Q: What chemical problem does this site pose?

A: The target is a bacterial HTH LysR-type domain-containing protein, and its largely helical site mixes hydrophobic side chains with charged ones. A binder must cover the former without leaving the latter buried and unpaired. All structures and binding effects here are computed, not measured in a laboratory.

Q: The target sequence is: MNLAQINYFLALCEAGTFTGAAAICGISQQSLSAAIRRLEHELGRPLFNRGRPVRLSPLGEAVKPHFDAILREIDKVHQLSSEHITHSGNDQGREADPSDGVTCARR

The starting nanobody is: QVQLQESGGGLVQAGGSLRLSCAASGNISSIDFDGWYRQAPGKEREFVASISRKGRKFYADSVKGRFTISRDNAKNTVYLQMNSLKPEDTAVYYCAVIELYGGPDDGVDYYWGQGTQVTVSS

Folding the sequences together gives this model.
Amino acid sequence: MNLAQINYFLALCEAGTFTGAAAICGISQQSLSAAIRRLEHELGRPLFNRGRPVRLSPLGEAVKPHFDAILREIDKVHQLSSEHITHSGNDQGREADPSDGVTCARR
Amino acid sequence: QVQLQESGGGLVQAGGSLRLSCAASGNISSIDFDGWYRQAPGKEREFVASISRKGRKFYADSVKGRFTISRDNAKNTVYLQMNSLKPEDTAVYYCAVIELYGGPDDGVDYYWGQGTQVTVSS
């Protein structure tokens, strides 16, 4: 299981079709379908019911909020990296100073 | 029927930031997704980011963590915040509207803006 598969799962939820999901992810429909099939194989059950539009299976419904949460946490990590490159997370022998923000950590 | 106007491109040094805007007008009630694509000289147009009407965001691996797509529904405007820019980000950036057809055909239509140049110098 990897983050790309989770992204493609959520894209398919949003688009309702494999062609649409591939378009919004910027990959071929073939690559998206293969990634979804691989994820379903690892979980041992389908995540989507076959049909048009594509719908979540019972397992798909159950895992979707967890996949949403995983991606939200990844986004938080990227946001922290982008916002605080020069002063995030430095606590090496120095107390936080509210007026300084986080400060001083970067060498 | 959708008309797109990009703005915010320009010249910036590596490590710098730019914010692109794309204002949509015309028949905007059918918009399913907005996206940003880019095309470097001699290369094919490539996906950068997309956002759904519900706010779900998707990114190419090469920009994830550095670029942020967002939408202001009141202004019908999509933004691309580009941080930590690299020379390899140099390209013409295109705003797109992505319309999905339901039913048996699974069609996808793209409506493109004119493009805005982004140049990142080393």
């Amino acid at each position: 299981m990897n983050l790309a598969q989770i992204n493609y799962f959520l894209a398919l939820c949003e688009a309702g079709t494999f062609t649409g999901a591939a378009a919004i992810c910027g990959i071929s429909q073939q690559s998206l379908s293969a990634a979804i099939r691989r994820l379903e194989h690892e979980l041992g059950r389908p995540l989507f019911n076959r049909g048009r539009p594509v719908r979540l299976s019972p397992l798909g419904e159950a895992v979707k909020p967890h996949f949403d949460a995983i991606l939200r946490e990844i986004d938080k990590v990227h946001q922290l990296s982008s916002e605080h490159i020069t002063h995030s997370g430095n606590d090496q022998g120095r107390e936080a100073d509210p007026s300084d923000g986080v400060t001083c950590a970067r060498r | 029927q959708v008309q797109l106007q990009e703005s915010g491109g320009g010249l910036v040094q590596a490590g710098g930031s730019l914010r692109l805007s794309c204002a949509a007008s015309g028949n905007i009630s059918s918009i399913d997704f907005d996206g940003w694509y880019r095309q470097a000289p001699g290369k094919e147009r490539e996906f950068v980011a997309s956002i759904s009407r519900k706010g779900r965001k998707f990114y190419a691996d090469s920009v994830k963590g550095r670029f942020t797509i967002s939408r202001d529904n009141a202004k019908n405007t999509v933004y691309l915040q580009m941080n930590s820019l690299k020379p390899e980000d140099t390209a013409v950036y295109y705003c797109a509207v992505i319309e999905l057809y339901g039913g048996p055909d699974d069609g996808v239509d793209y409506y493109w803006g004119q493009g805005t140049q982004v140049t990142v110098s080393s």

Numbering is sequential along each chain, not by an antibody scheme. Changed residues belong to the binder, and those they touch belong to the target. Each round is compared with the parent sequence, the best design so far.

We begin with Phe33Asp and Asp106Gly. Phe33 in CDR1 rests against Glu14 and Ile24; Asp106 in CDR3 touches Thr17 and forms a salt bridge with Arg52. Does the variant gain or lose affinity?

A: It loses a great deal of predicted affinity, and no reliable pose emerges. Aspartate would put a negative charge beside Glu14, while glycine cannot form the salt bridge. Either could be responsible.

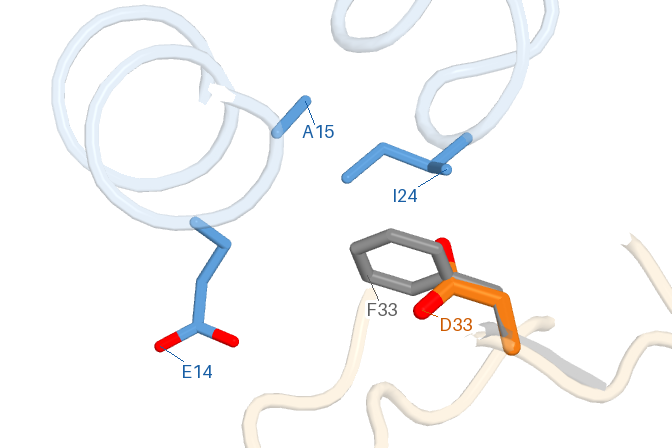
Phe33Asp is overlaid near Glu14 and Ile24, with the old side chain gray, the new one orange and target residues blue. Each close-up shows one of several predicted models, with close polar atoms joined by dashes; the discussion ignores those that don't recur across predictions.

Q: Next come Phe33Tyr, Arg56Lys, Leu100Phe and Gly103Asp. Arg56 in CDR2 touches Leu10 and Glu14 and pairs with Asp68, close to the positive Lys64. Leu100 covers Ala15 and Gly20; Gly103 grazes Arg52. Should I expect binding to stay intact?

A: Expect it to change, much for the worse. The modelled pose is too uncertain to read contacts from. Added bulk may crowd the interface, but no change is isolated.

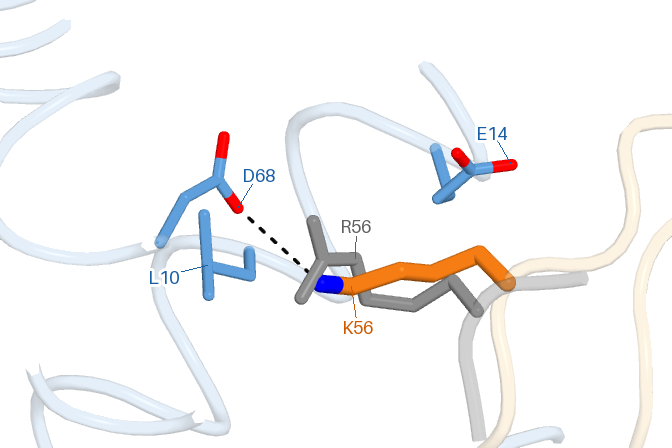
Arg56Lys is shown with Leu10, Glu14 and Asp68.

Q: Phe58 lies across Leu10, Ala11, Ile24 and Cys25, while Ile98 has no lasting contact. How would you describe the impact of Phe58Pro with Ile98Phe?

A: Strongly negative, most likely, with no dependable pose predicted. Proline would uncover a hydrophobic patch and might distort the binder's strand.

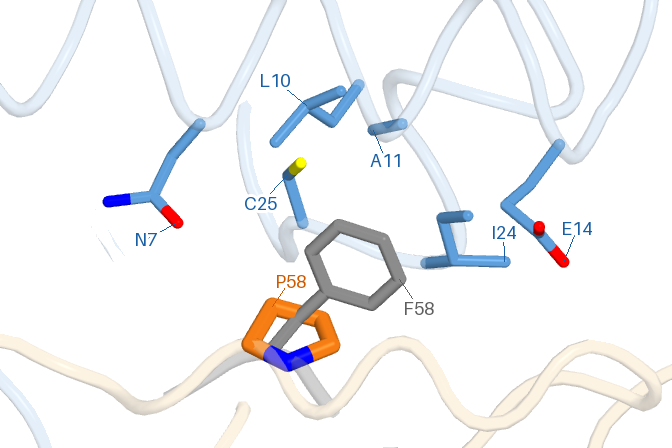
Phe58Pro is overlaid near Ala11, Ile24 and Cys25.

Q: Ile31 stays clear of the target, and Leu100 covers Ala15 and Gly20. How would you categorise Ile31Ser with Leu100Ile?

A: Affinity-enhancing, by prediction, so this becomes the parent sequence. Ser31 also stays clear, Ile100 keeps the same partners, and the binder's Gly103 gains a backbone hydrogen bond to Arg52. Isoleucine's branching may settle CDR3, though the serine could contribute indirectly.

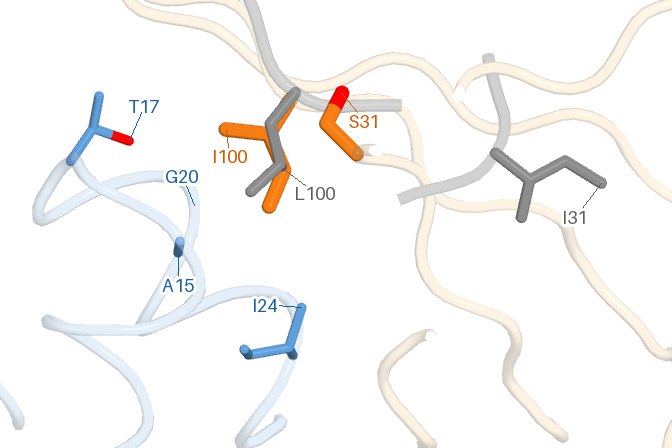
Leu100Ile and Ile31Ser are superposed, with Ala15 and Gly20 drawn.

Q: Ile98 now brushes Ile24, and Gly103 has that bond to Arg52. Are Ile98Phe and Gly103Pro tolerated without loss of affinity?

A: No, predicted affinity is lost. Phe98 rests on Ile24 and Pro103 on Arg52, but the hydrogen bond disappears. Proline restricts the backbone, so the loop may no longer take the necessary shape.

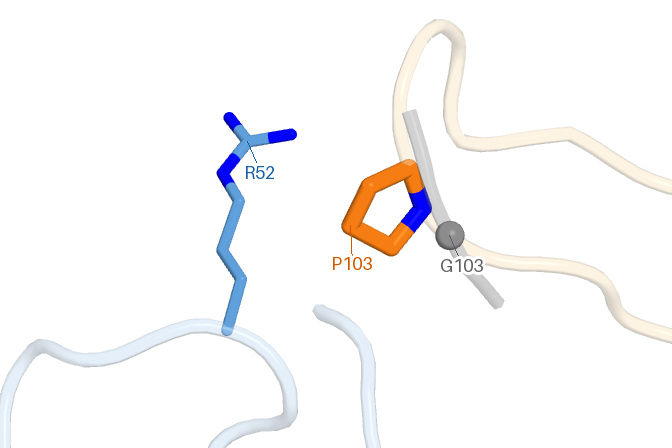
Gly103Pro is shown with Arg52.

Q: Phe33 touches Glu14, Ala15 and Ile24; Gly103 and Pro104 bond to Arg52 through the backbone. Are Phe33Tyr, Gly103Ile and Pro104Tyr together enhancing, neutral or detrimental?

A: Highly detrimental in the prediction. Tyr33 hydrogen-bonds to Glu14 but leaves Ala15. Tyr104 keeps its backbone bond, whereas Ile103 only skims Arg52 and Pro53. The new polar contact apparently cannot offset the disturbance.

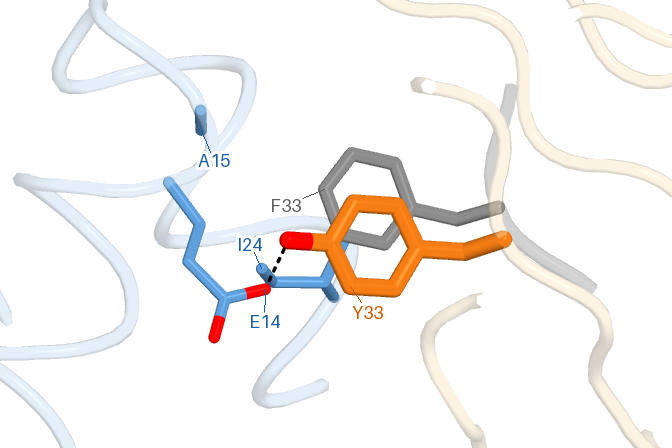
Phe33Tyr is shown with Glu14, Ala15 and Ile24.

Q: Arg56 touches Leu10 and forms salt bridges with Glu14 and Asp68. Lys57 grazes Asn7, Gly102 grazes Thr17, and Glu99 has no stable partner. Do Arg56Tyr, Lys57Arg, Glu99Arg and Gly102Ile gain or lose affinity?

A: They gain predicted affinity and join the parent sequence. Tyr56 lies against Leu10, Glu14 and Asp68, hydrogen-bonding to Lys64 and Asp68. Ile102 reaches Thr17, Arg52 and Pro53, and the binder's Lys54 pairs with Glu14; the new arginines add little direct contact. A hydroxyl may suit neighbouring opposite charges because it both donates and accepts hydrogen bonds, but the credit is shared.

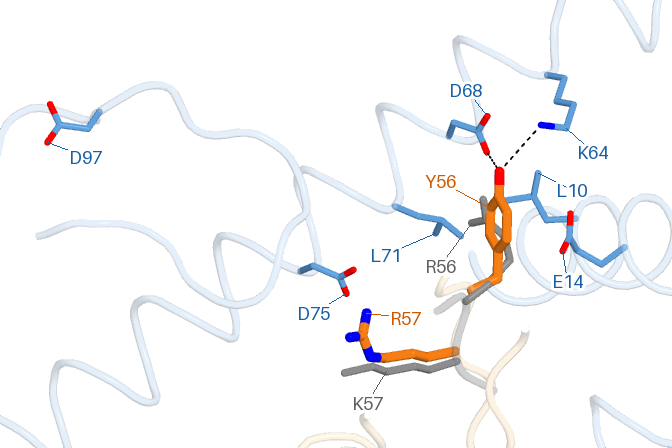
Arg56Tyr and Lys57Arg are shown with Glu14, Lys64, Asp68 and Asp75.

Q: Pro104 has its backbone bond to Arg52, and Tyr110 brushes Ala23. Should I expect Pro104Asn with Tyr110Ile to alter binding?

A: Predicted binding stays about the same, and the parent sequence is kept. Asn104 only grazes Arg52 and Ile110 loses touch, suggesting both original contacts are peripheral.

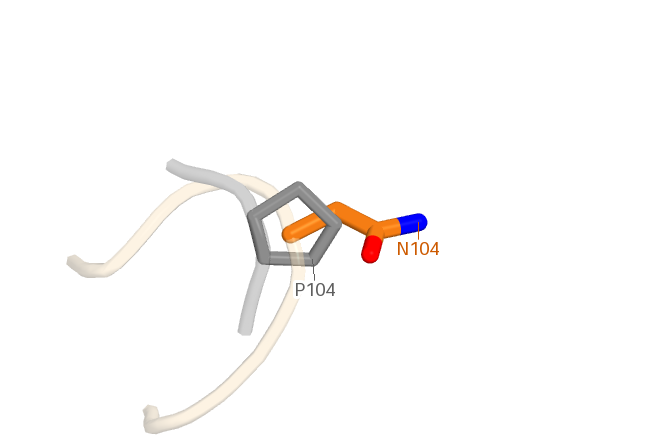
Pro104Asn is shown superposed, with no target residue close enough to draw.

Q: Ile100 covers Ala15 and Gly20, while Ile102 meets Thr17, Arg52 and Pro53. What is the impact of Ile100Gly with Ile102Val?

A: Negative, according to the prediction. Gly100 loses contact, Val102 no longer reaches Pro53, and the binder shifts. Small target residues leave a surface that probably needs a binder side chain to fill it.

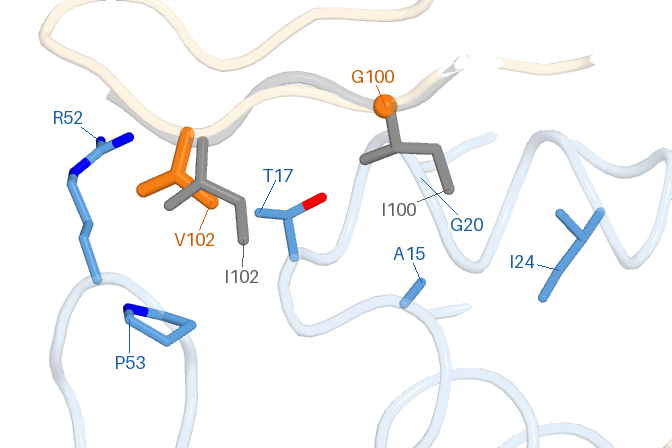
Ile102Val and Ile100Gly are shown with Ala15, Gly20, Arg52 and Pro53.

Q: Ser50 sits against Ile24 and hydrogen-bonds to its backbone. Phe58 spans Asn7, Ala11, Ile24 and Cys25; Tyr101 skims Thr17. Categorise Ser50Asn, Phe58Ser and Tyr101Trp together.

A: Sharply affinity-reducing, as modelled. Asn50 bonds to the backbone of Ala23 and Ile24, Ser58 to that of Ile24, and Trp101 still skims Thr17. However, the pose moves, and the binder's framework Phe47 leaves Ile24. Extra hydrogen bonds seem a poor substitute for aromatic cover.

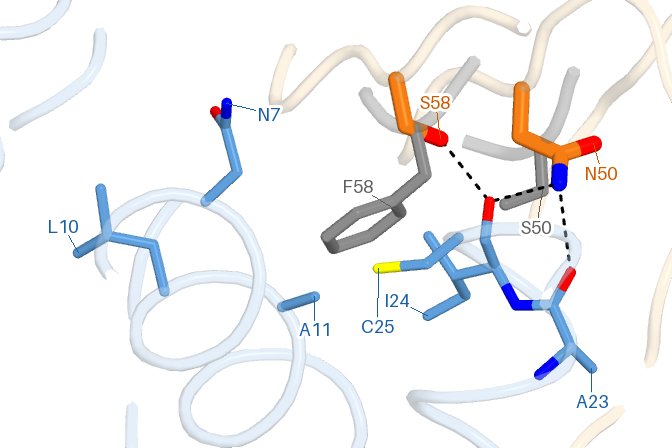
Phe58Ser and Ser50Asn are shown with Ala23, Ile24 and Cys25.

Q: Lys54 forms a salt bridge with Glu14, Phe58 spans that same patch, and Gly107 has no lasting contact. Are Lys54Ser, Phe58Trp and Gly107Arg tolerated?

A: Yes, and predicted affinity even improves, making this the parent sequence. Trp58 keeps the ring's contacts, extends to Glu14 and hydrogen-bonds to the backbone of Asn7. Ser54 bonds to Glu14, while Arg107 stays clear. Elsewhere, the binder's Asp106 meets Thr19 and its Ile102 leaves Thr17. The broader ring with its hydrogen-bond donor is a plausible cause, though never tested alone.

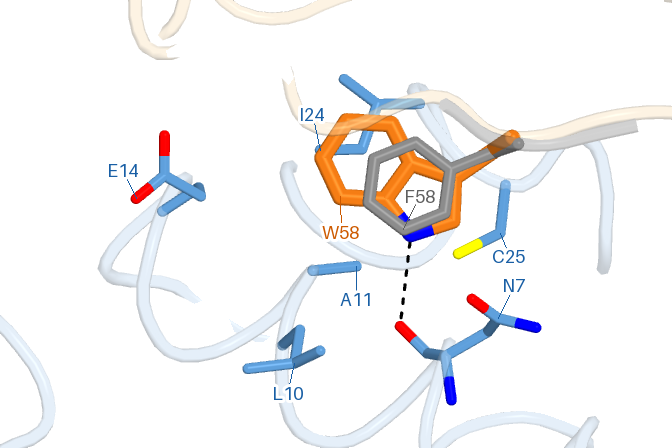
Phe58Trp is shown with Asn7, Ala11, Glu14 and Ile24.

Q: Ile98 now presses on Ile24, and Ile102 on Arg52 and Pro53. How would you classify Ile98Ala with Ile102Leu?

A: Detrimental to predicted affinity. Ala98 loses contact, and Leu102 only brushes Ala15, Thr17 and Arg52. The pose shifts, drawing the binder's Phe33 off Glu14 and Ala15. Alanine is probably too short, and leucine may branch in an awkward place.

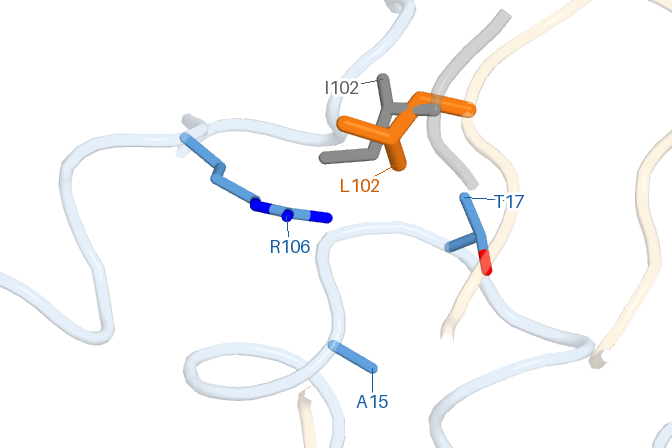
Ile102Leu is superposed near Ala15 and Thr17.

Q: Ser50 and Ile98 both meet Ile24, and Asp106 hydrogen-bonds to Thr19. Does a variant with Ser50Trp, Ile98Thr and Asp106Asn gain or lose affinity?

A: It loses heavily in the prediction, leaving no trustworthy pose. Tryptophan may not fit where serine approaches the target's backbone, and threonine offers Ile24 less hydrophobic surface.

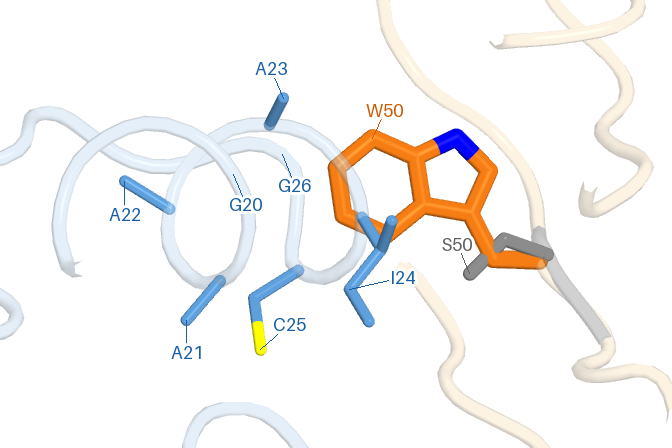
Ser50Trp is overlaid near Ala23, Ile24 and Cys25.

Q: Ile102 rests on Arg52 and Pro53, and Tyr110 grazes Ala23. Should I expect Ile102Val with Tyr110Ile to leave binding intact?

A: Yes, essentially intact as computed, so the parent sequence stays. Val102 touches Thr17, Arg52 and Pro53, and Ile110 loses contact. Valine shares isoleucine's branching near the backbone, and its tolerance here points to Ile100Gly as the likelier cause of the earlier loss.

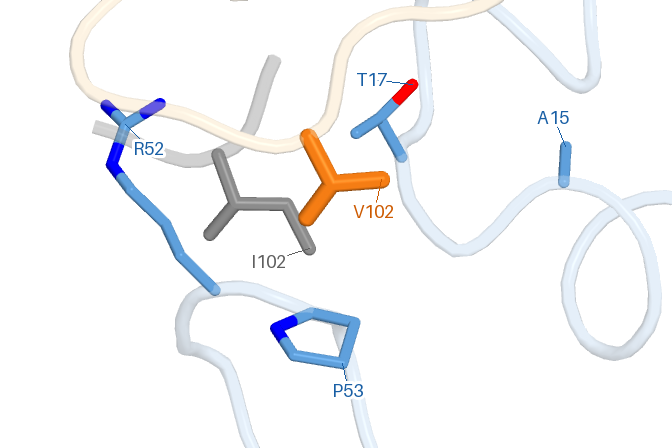
Ile102Val is shown with Thr17, Arg52 and Pro53.

Q: Ser50, Trp58 and Gly103 hydrogen-bond to Ile24, Asn7 and Arg52 respectively; Val108 touches Thr19 and Ala23. What is the impact of Ser50Val, Trp58Leu, Gly103Gln and Val108Met?

A: Very negative, the prediction suggests. Those hydrogen bonds vanish, Leu58 covers less, and Met108 settles on Gly20, Ala23 and Ile24. The binder moves, and its Phe47 leaves Ile24, Cys25 and Gly26. The lost bonds may have helped align the hydrophobic surfaces.

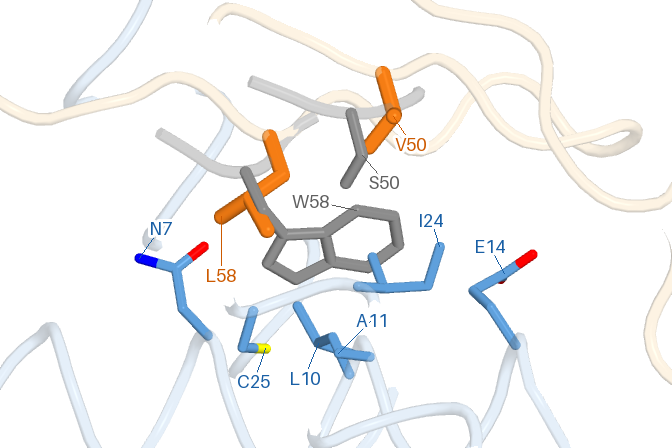
Trp58Leu and Ser50Val are shown with Asn7, Ile24 and Cys25.

Q: Ser50 bonds to Ile24, Ser54 to Glu14, and Tyr56 to Lys64 and Asp68; Pro104 now just skims Arg52. Categorise Ser50Pro, Ser54Thr, Tyr56Phe and Pro104Leu together.

A: Strongly affinity-reducing in the model. Thr54 and Leu104 keep similar contacts, but Pro50 and Phe56 lose their hydrogen bonds. The pose shifts, and the binder's Trp58 loses its bond to Asn7. The missing hydroxyls are likely contributors.

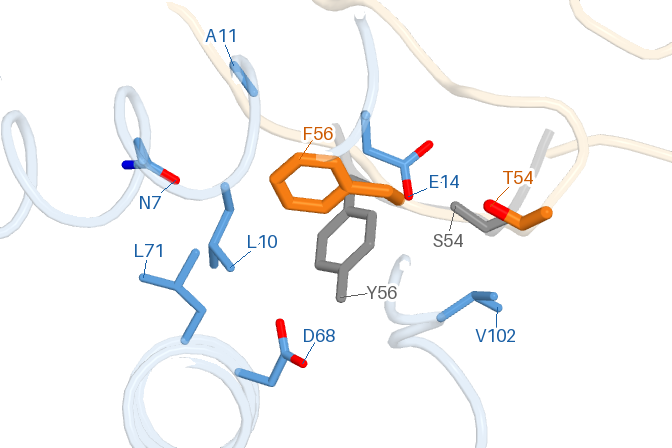
Tyr56Phe and Ser54Thr are shown with Leu10, Glu14 and Asp68.

Q: The binder's Ser52 bonds to Glu14 and Ser50 to Ile24, while Tyr56 and Trp58 cover the helix bearing Leu10 and Ala11. Are Ser50Asp, Ser52Arg, Tyr56Gln and Trp58Ala tolerated?

A: No, predicted affinity falls steeply, and no convincing pose remains. Removing both rings while crowding in charges probably dismantles the CDR2 surface.

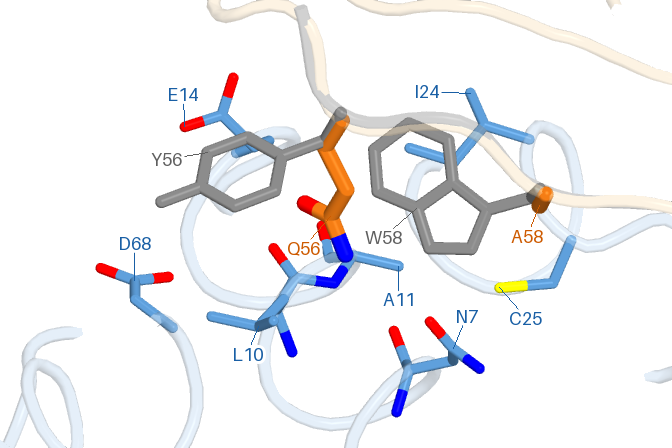
Tyr56Gln and Trp58Ala are overlaid near Leu10, Ala11, Ile24 and Asp68.

Q: Ser50 bonds to the backbone of Ile24, and Gly103 bonds through its own backbone to Arg52. Classify Ser50Asp with Gly103Arg.

A: Severely detrimental by prediction, with no credible pose. Aspartate would bury a charge against Ile24, and arginine could repel the target's Arg52. Every replacement at either position accompanies a loss, although always alongside other changes.

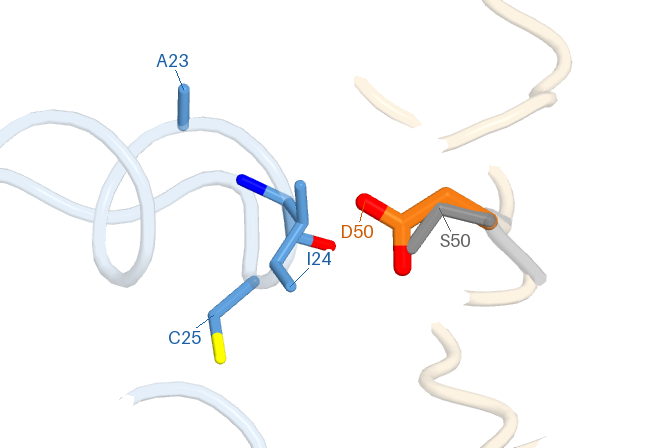
Ser50Asp is overlaid near Ala23, Ile24 and Cys25.

Q: Which design is best overall?

A: The parent sequence that arises with Lys54Ser, Phe58Trp and Gly107Arg. It also carries Ile31Ser, Leu100Ile, Arg56Tyr, Lys57Arg, Glu99Arg and Gly102Ile. Its predicted binding is far better than the starting design's, and its modelled interface is confident.

Its sequence is: QVQLQESGGGLVQAGGSLRLSCAASGNISSSDFDGWYRQAPGKEREFVASISRSGYRWYADSVKGRFTISRDNAKNTVYLQMNSLKPEDTAVYYCAVIRIYIGPDDRVDYYWGQGTQVTVSS

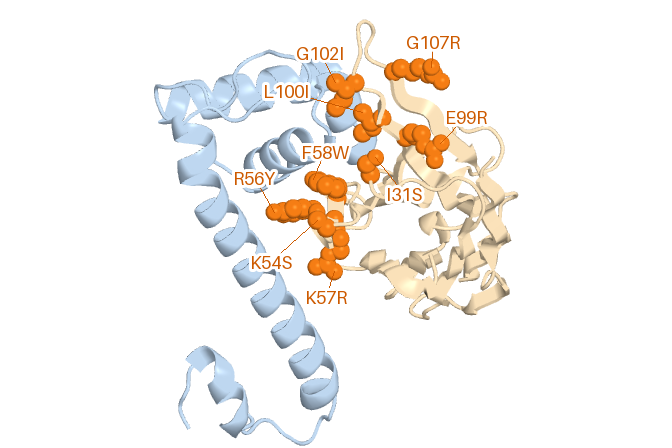
The final complex shows the target in pale blue, the binder in pale orange and changed side chains as orange spheres.

Q: What does this target want from a binder?

A: The predictions favor hydrophobic cover around the target's Ile24, supplied by the binder's Phe33, Phe47, Trp58 and Ile98, with a small Ser50 bonding to the target's backbone. Along the neighbouring helix, they favor rings that also hydrogen-bond: Trp58 to Asn7, and Tyr56 to Lys64 and Asp68. Binder serines 52 and 54 satisfy Glu14, and Arg57 pairs with Asp75 in the final model.

In CDR3, they favor isoleucine at 100 over Ala15 and Gly20, isoleucine or valine at 102 against Arg52 and Pro53, and glycine at 103. Binder positions 104 and 110 appear more forgiving. Since the changes come in groups, these preferences are inferences, but the predictions argue against shrinking the ring at 58, stripping the side chain at 100, removing the hydroxyl at 56, or adding bulk or charge at 50 and 103.